The target is a helix-turn-helix transcriptional regulator from Xanthomonadaceae.

Target sequence: MSHMHVRIRQCRRLGGFSQSGLAMATGVRRSAVAQWEKPSQGTSPSIGHLVDIALAAGVSFEWLATGRGPMRLDGLDLTPTALTQDFAMDELESRVLSSIRRLTRRNREIACRILEIMAT

Starting nanobody, numbered sequentially along the chain: QVQLVETGGGLVQAGGSLRLSCATSGFTIRNLDLGWYRQAPGKERELVASITSDGSAKYADSVKGRFTISRDNAKNTISLEMNSLKPDDTAVYYCNIITKFDREKGNWGQGTQVTVSS

The two are predicted to dock like this:
Amino acid sequence: MSHMHVRIRQCRRLGGFSQSGLAMATGVRRSAVAQWEKPSQGTSPSIGHLVDIALAAGVSFEWLATGRGPMRLDGLDLTPTALTQDFAMDELESRVLSSIRRLTRRNREIACRILEIMAT
Amino acid sequence: QVQLVETGGGLVQAGGSLRLSCATSGFTIRNLDLGWYRQAPGKERELVASITSDGSAKYADSVKGRFTISRDNAKNTISLEMNSLKPDDTAVYYCNIITKFDREKGNWGQGTQVTVSS
Repeated sequence: MSHMHVRIRQCRRLGGFSQSGLAMATGVRRSAVAQWEKPSQGTSPSIGHLVDIALAAGVSFEWLATGRGPMRLDGLDLTPTALTQDFAMDELESRVLSSIRRLTRRNREIACRILEIMAT
Repeated sequence: QVQLVETGGGLVQAGGSLRLSCATSGFTIRNLDLGWYRQAPGKERELVASITSDGSAKYADSVKGRFTISRDNAKNTISLEMNSLKPDDTAVYYCNIITKFDREKGNWGQGTQVTVSS
């Protein structure tokens, strides 16, 4: 499993975004995107920003948030060559994703909104 | 670096036609909603046409039936076909993404001037 900062950079580059382009598409400053992509001492995007990144780049939220499942929703598995011994997969992130899978699409949107509010 | 380059403007007689093009770079438009705006001297910039990522278009009442917005995701461009032009359509035309965020400043191109003579 790759680190989230690696997955963010992968989807940005594959989607044809500069850091400024992704910042514009997600409503943040370029510096925030740079922080999201730092290997250490960076910041993590909010759940709402992860949703916006996934929508803009056309990738699975599950893959972006956890590294699990296919990267693209159209079934194309372009699994990156990121280090497989990377277990930055957060156990809490896995439990969140499992719970989200059991929800309807409407309830997923509600859950994401609740998490955004709590993260402020 | 984000870049929006509008082209295709010019001077045209009333009743004439123009086709505007917007070349974008530094971001991919495939999953984004985009629009054409215009700004006449002394007026605020207004949205005249929008197109969703799935191709659904909406128009301001003042241009409905005369303007057609389109997108080409492979070329990363959007276009505005303007027919039956009127002097009131005289403005600088800009393209941009349409977002739910209040962060549109600093990301505008130079625009393209459209002047419609009577």

All structures and outcomes here are computed rather than measured, so every statement about binding is a prediction from a modeled interface.

## Trial 1: position 26

The first change is G26->K in the binder's CDR1, where the glycine backbone hydrogen-bonds to target S18. The predicted outcome is a loss of affinity, and the starting design remains the parent sequence. The variant has no reliable pose. Glycine permits backbone angles that other residues resist, and this contact may depend on them.

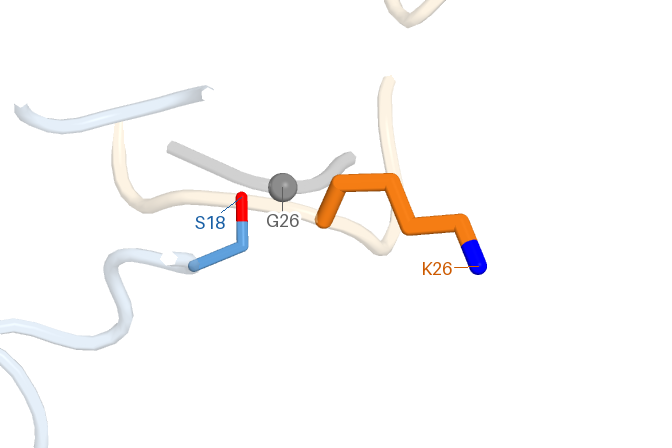
G26->K on the parent's pose near target S18, with the old side chain gray, the new one orange and target residues blue. Dashes in these pictures mark polar contacts in a single prediction; the text goes by what most predictions agree on, which may be fewer bonds.

## Trial 2: positions 97 and 103

I97->F and R103->I both alter CDR3. Binder I97 rests against target M24, while R103 has no lasting contact. Carrying both, the binder is predicted to bind less well, so neither is kept. No dependable pose emerges. The phenyl ring may be too bulky, but the two effects cannot be separated.

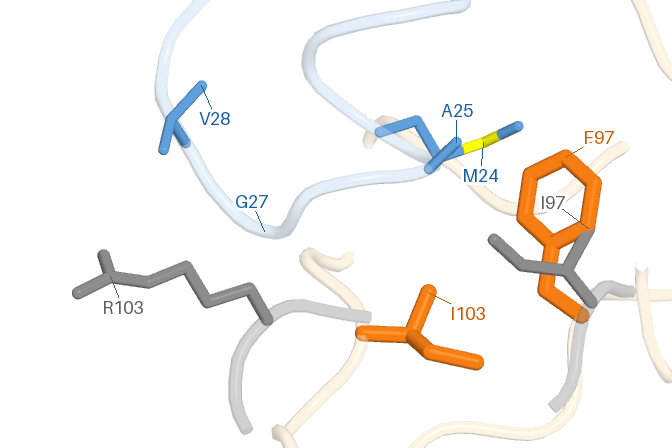
I97->F and R103->I on the parent's pose, with target M24, A25, G27 and V28.

## Trial 3: positions 34, 100 and 102

This trial combines L34->M in CDR1 with K100->A and D102->G in CDR3. Of the old residues, only K100 steadily engages the target, through a salt bridge to its D52. Were the binder to take on all three, the expected result would be improved binding, and this variant becomes the parent sequence.

The binder adopts a different pose. Its A100 sits against target V51 and makes a backbone hydrogen bond to target D52, while its M34 and G102 form no steady contacts. Smaller side chains may let CDR3 approach more closely, though this trial alone cannot assign the credit.

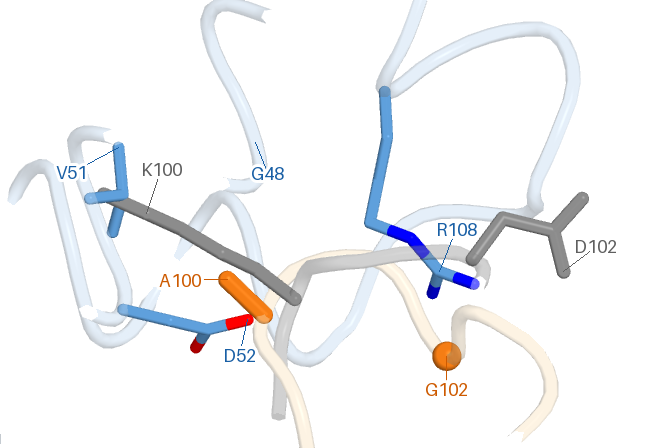
K100->A and D102->G, with the old binder laid onto the new pose near target G48, V51, D52 and R108.

## Trial 4: positions 28 and 105

The changes are T28->L in CDR1 and K105->A in CDR3. Binder T28 lies against target F17, and K105 grazes target G27. The pair likely disfavors complex formation strongly and is dropped. The model cannot place the variant with confidence. Leucine might seem a natural partner for phenylalanine, and the old contacts do not explain the loss.

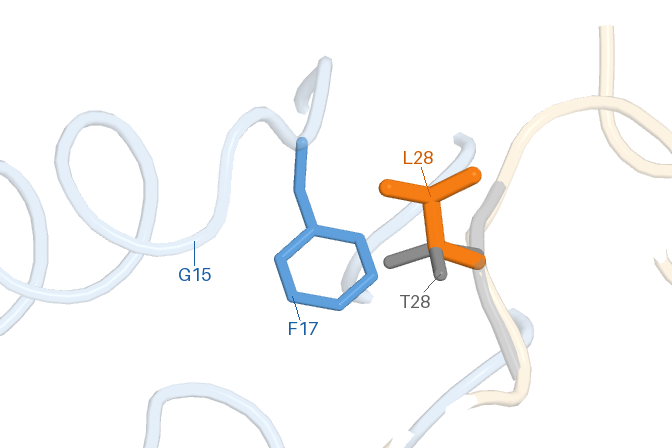
T28->L on the parent's pose, near target G15 and F17.

## Trial 5: positions 33 and 97

D33->E lengthens a CDR1 residue with no stable contact, and I97->N replaces one that now leans on target A25 and T26. With these changes, predicted binding gets much worse, and the parent sequence stands. The pose is uncertain. Together with trial 2, this suggests that binder position 97 suits an aliphatic side chain, although neither trial changes it alone.

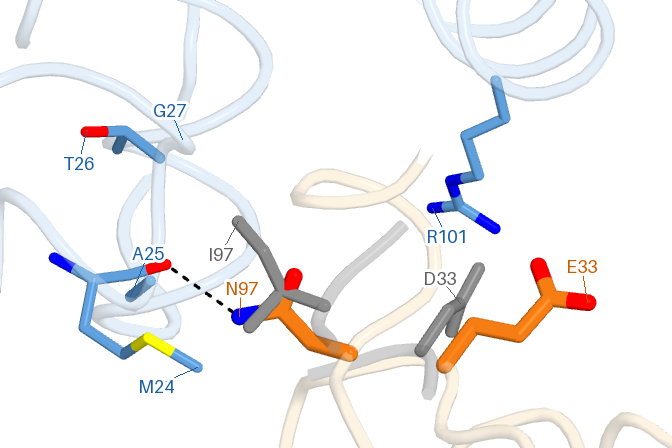
I97->N and D33->E, with target M24, A25, T26 and R101.

## Trial 6: position 100

A100->K restores the binder's original lysine where alanine meets target V51 and D52. The predicted outcome is a large loss of affinity, so alanine stays. No reliable pose is found. This single reversal shows that alanine matters in the current background. The close approach probably leaves too little room for lysine, despite the acidic residue nearby.

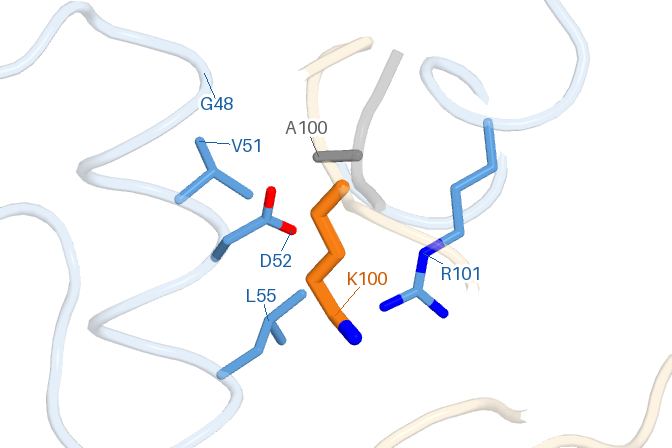
A100->K on the parent's pose, near target V51, D52 and L55.

## Trial 7: position 31

N31->D alters a CDR1 residue that touches target A56 and hydrogen-bonds to its backbone. Carrying aspartate, the binder is severely impaired in predicted binding, and the change is discarded. Its placement becomes uncertain. The two side chains are alike in size, but aspartate cannot donate a hydrogen bond and would likely face a backbone carbonyl with a negative charge.

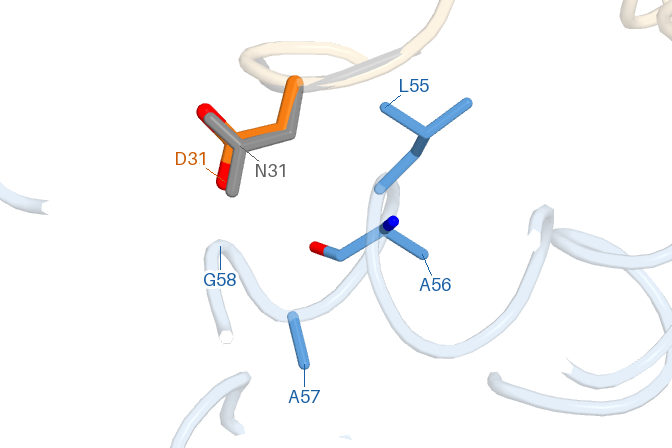
N31->D on the parent's pose, near target L55, A56, A57 and G58.

## Trial 8: position 105

K105->P replaces the CDR3 lysine that brushes target G27. Were the binder to adopt proline, the model would expect better binding, and the change joins the parent sequence.

Proline itself still only grazes target G27, but the pose shifts. Binder F101 gains contact with target V51, and binder R103 leaves target H49 and gains a hydrogen bond to the backbone of target G27. Proline restricts the backbone, so it probably helps by holding the loop in a shape that positions its neighbors.

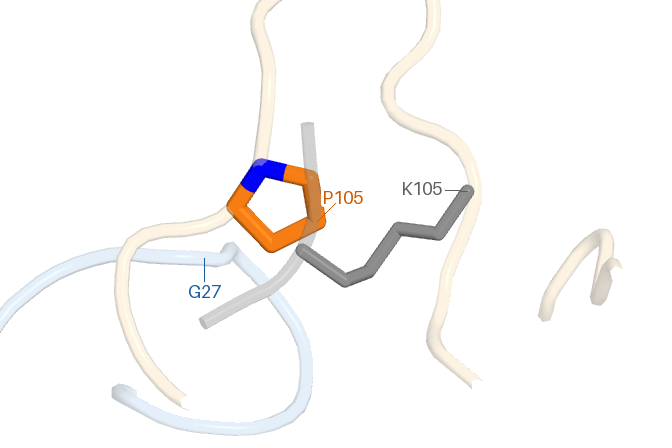
K105->P beside target G27.

## Trial 9: positions 98, 100 and 103

I98->A, A100->V and R103->G all fall in CDR3. Binder I98 has no steady contact, and A100 meets target V51 and D52. Binder R103 now hydrogen-bonds to the backbone of target T26 and G27 and forms a salt bridge with target D52. The combination likely weighs heavily against complex formation and is set aside. No convincing pose remains. Losing the arginine's bonds or crowding the alanine site could each be responsible.

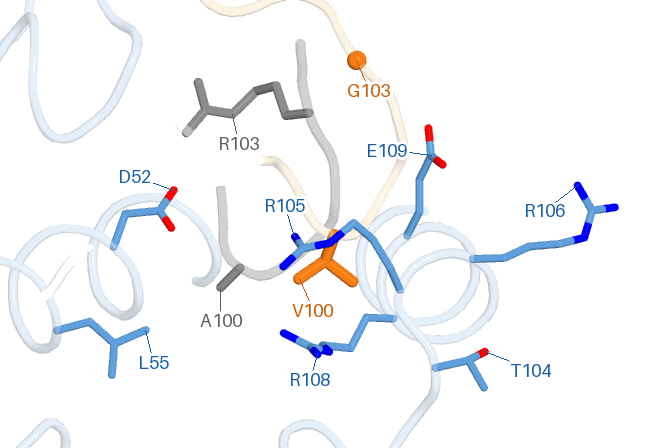
A100->V and R103->G on the parent's pose, near target D52, L55, R105 and R108.

## Trial 10: positions 102 and 103

G102->D replaces a binder glycine that skims target R105 and E109, while R103->K alters the arginine bonded to target T26, G27 and D52. Here, computed binding gets much worse, and neither change is retained. The model settles on no clear pose. Lysine keeps the charge but has less capacity than arginine to bridge several acceptors, and aspartate may strain the loop.

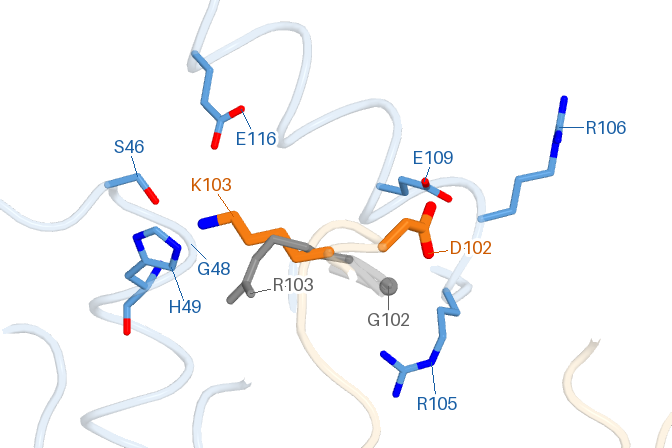
R103->K and G102->D on the parent's pose, near target H49, R105 and E109.

## Trial 11: positions 32 and 99

The changes are L32->Y in CDR1 and T99->G in CDR3. Binder L32 nestles against target A25 and A56, and T99 against target D52. The prediction is a large loss of affinity, leaving the parent sequence as it is. The variant cannot be placed reliably. Tyrosine may overfill the space by the two alanines, while glycine removes a side chain and may loosen CDR3.

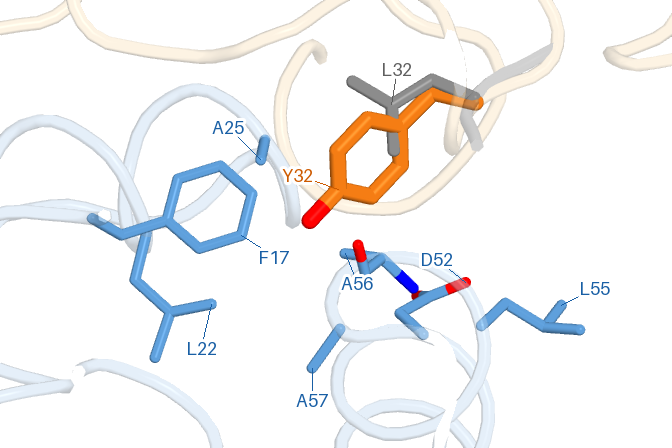
L32->Y on the parent's pose, near target F17, A25 and A56.

## Trial 12: positions 98 and 103

I98->Y changes a binder residue with no persistent contact, and R103->L replaces the partner of target T26, G27 and D52. With both, the binder is predicted to be greatly impaired, and they are not carried forward. No trustworthy pose results. Leucine can make none of arginine's side-chain bonds, a plausible cause, though the tyrosine may also contribute.

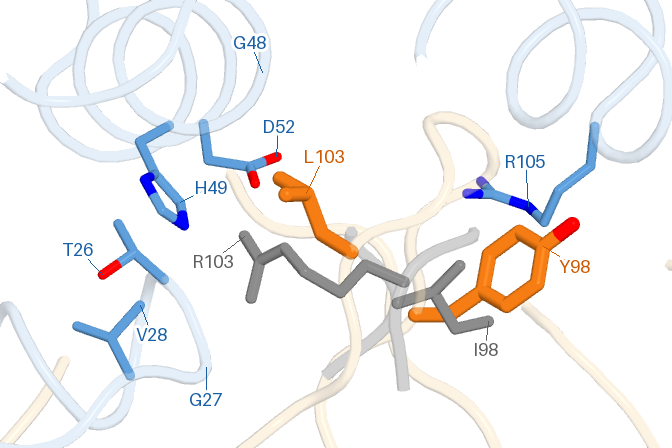
R103->L and I98->Y on the parent's pose, near target T26, G27 and D52.

## Trial 13: position 26

G26->R revisits the CDR1 glycine, now only lightly touching target S18 and G21. Were the binder to take on arginine, the predicted result would be weaker binding, so glycine stays.

The arginine merely brushes target G21. In the binder's framework, V2 loses its packing against target S20 and M24, while Q3 gains contact with that methionine. As with lysine in trial 1, a long, charged residue may disturb the local backbone while offering little in return.

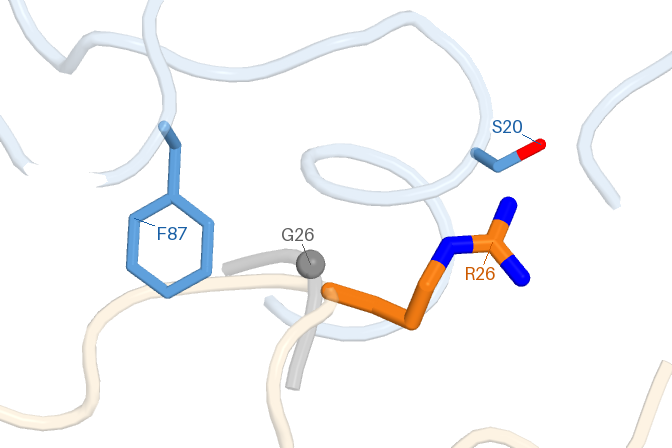
G26->R, with the old binder laid onto the new pose near target S20 and F87.

## Trial 14: positions 58 and 106

K58->R changes a CDR2 residue with no steady contact. G106->F changes a CDR3 residue whose backbone hydrogen-bonds to that of target G27. Together they likely favor complex formation strongly, and both enter the parent sequence.

Binder F106 keeps the backbone bond and lays its side chain against target V28 and R29. Binder R58 reaches the backbone of target R102 and L103 with hydrogen bonds. Each appears to extend the interface without giving up an existing contact, but their separate contributions are unknown.

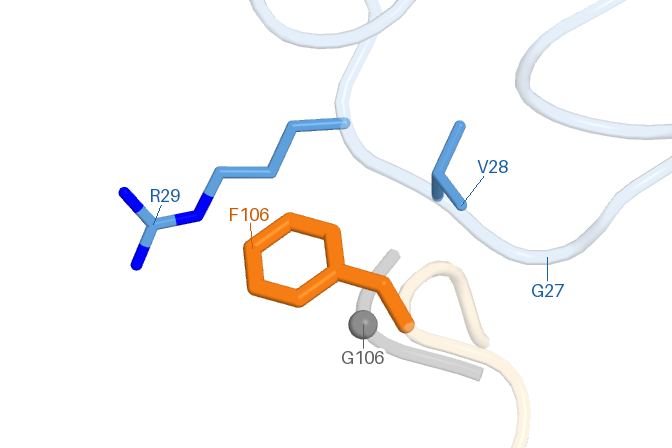
G106->F beside target G27, V28 and R29.

## Trial 15: positions 28, 99 and 107

This trial combines T28->Y, T99->H and N107->Y. Binder T28 touches target F17, and T99 lies on target D52 with a backbone hydrogen bond to target R108. Binder N107 rests on target M24 and bonds to the backbone of target V28. With these three changes, modeled binding gets far worse, and the parent sequence is retained.

The pose shifts. Binder H99 hydrogen-bonds to target D52 and the backbone of target A25, and binder Y28 moves to target G16. Binder Y107 keeps target M24 but lacks the asparagine's hydrogen bond, and binder R103 and F106 both lose their bonds to target G27. The larger rings seem to gain local contacts at the expense of a broader network.

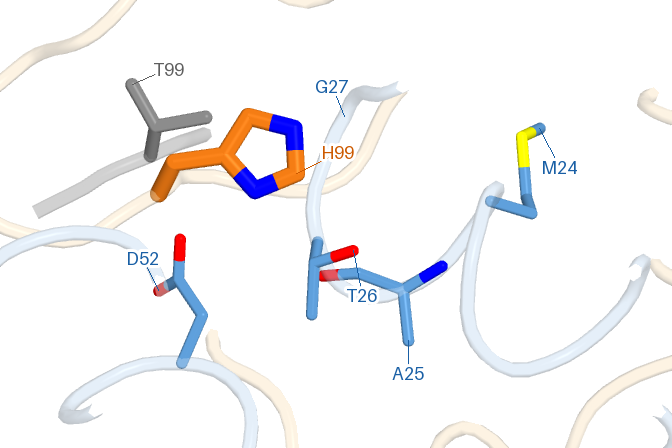
T99->H near target A25, T26, G27 and D52.

## Trial 16: position 27

F27->P replaces the CDR1 ring that covers target F17, G21, M24 and A25. The predicted outcome is a steep loss of affinity, so phenylalanine stays. Proline makes no lasting contact, the pose shifts, and binder N107 comes away from target M24. The ring probably serves as a hydrophobic anchor, and proline may also distort the loop.

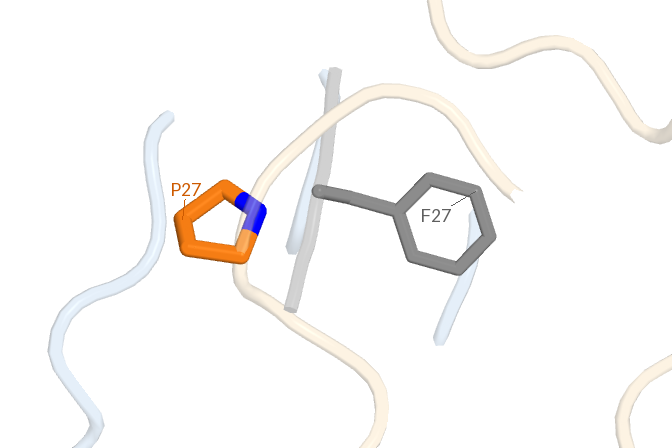
F27->P, with the old binder laid onto the new pose and no target residue close enough to be drawn.

## Trial 17: position 102

G102->S adds a small side chain where the binder passes lightly over target R105, R108 and E109. Carrying serine, the binder is much weaker in predicted binding, and the change is dropped. No reliable pose is obtained. Such faint contacts explain little, but the loop may need glycine's backbone freedom or lack of bulk, which would also fit the aspartate in trial 10.

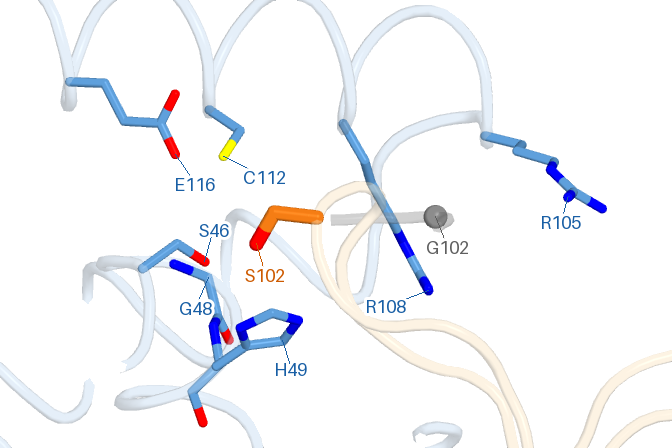
G102->S on the parent's pose, near target R105, R108 and C112.

## Trial 18: positions 31 and 105

N31->Q lengthens the binder residue hydrogen-bonded to target A56, and P105->D replaces the proline beside target G27. Were the binder to take on both, a large loss of binding would be expected, and neither is kept. The pose is unresolved. Glutamine can still donate a hydrogen bond but may overreach, while aspartate gives up proline's restraint on the loop.

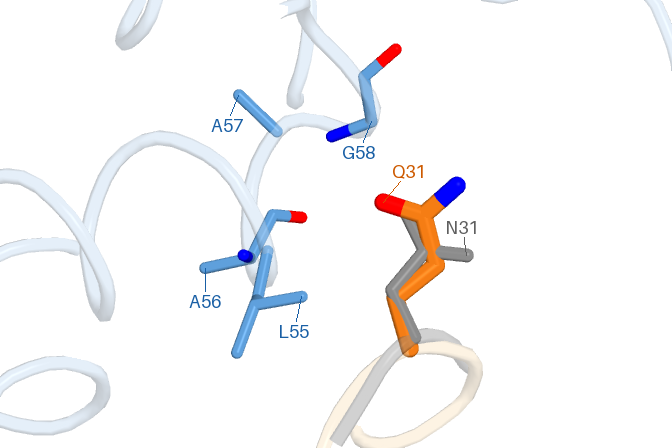
N31->Q near target L55, A56, A57 and G58.

## What the target wants

The best design comes from trial 14 and carries L34->M, K58->R, K100->A, D102->G, K105->P and G106->F. It has a confidently modeled interface and is predicted to bind far better than the starting nanobody.

Final sequence: QVQLVETGGGLVQAGGSLRLSCATSGFTIRNLDMGWYRQAPGKERELVASITSDGSARYADSVKGRFTISRDNAKNTISLEMNSLKPDDTAVYYCNIITAFGREPFNWGQGTQVTVSS

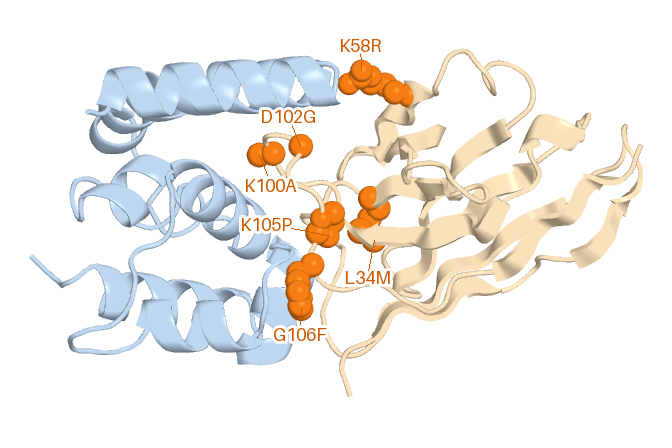
The final complex, with the target pale blue, the binder pale orange and side chains that differ from the start shown as orange spheres.

The predictions favor nonpolar packing in three places. Binder F27 and L32, assisted by V2, L4 and I97, cover the patch around target F17, M24, A25 and A56. Binder F101, never varied here, lies among target residues including V51, I100, A111, C112 and L115. Binder F106 covers target V28 and R29.

The favored polar contacts often involve the target's backbone. Binder N31 and N107 supply short amides to target A56 and V28, respectively. Binder R58 reaches target R102 and L103, and binder R103 links target T26 and G27 with D52. Binder D33 adds a salt bridge to target R101.

For loop shape, the predictions favor glycine at binder positions 26 and 102, alanine at 100 and proline at 105. The clearest things to avoid are long basic residues at 26, lysine at 100, aspartate at 31, proline at 27 and even a side chain as small as serine at 102. Replacing binder R103 or I97, or adding bulk at 28, 32, 99 or 107, also looks unfavorable, though that evidence comes only from combined changes.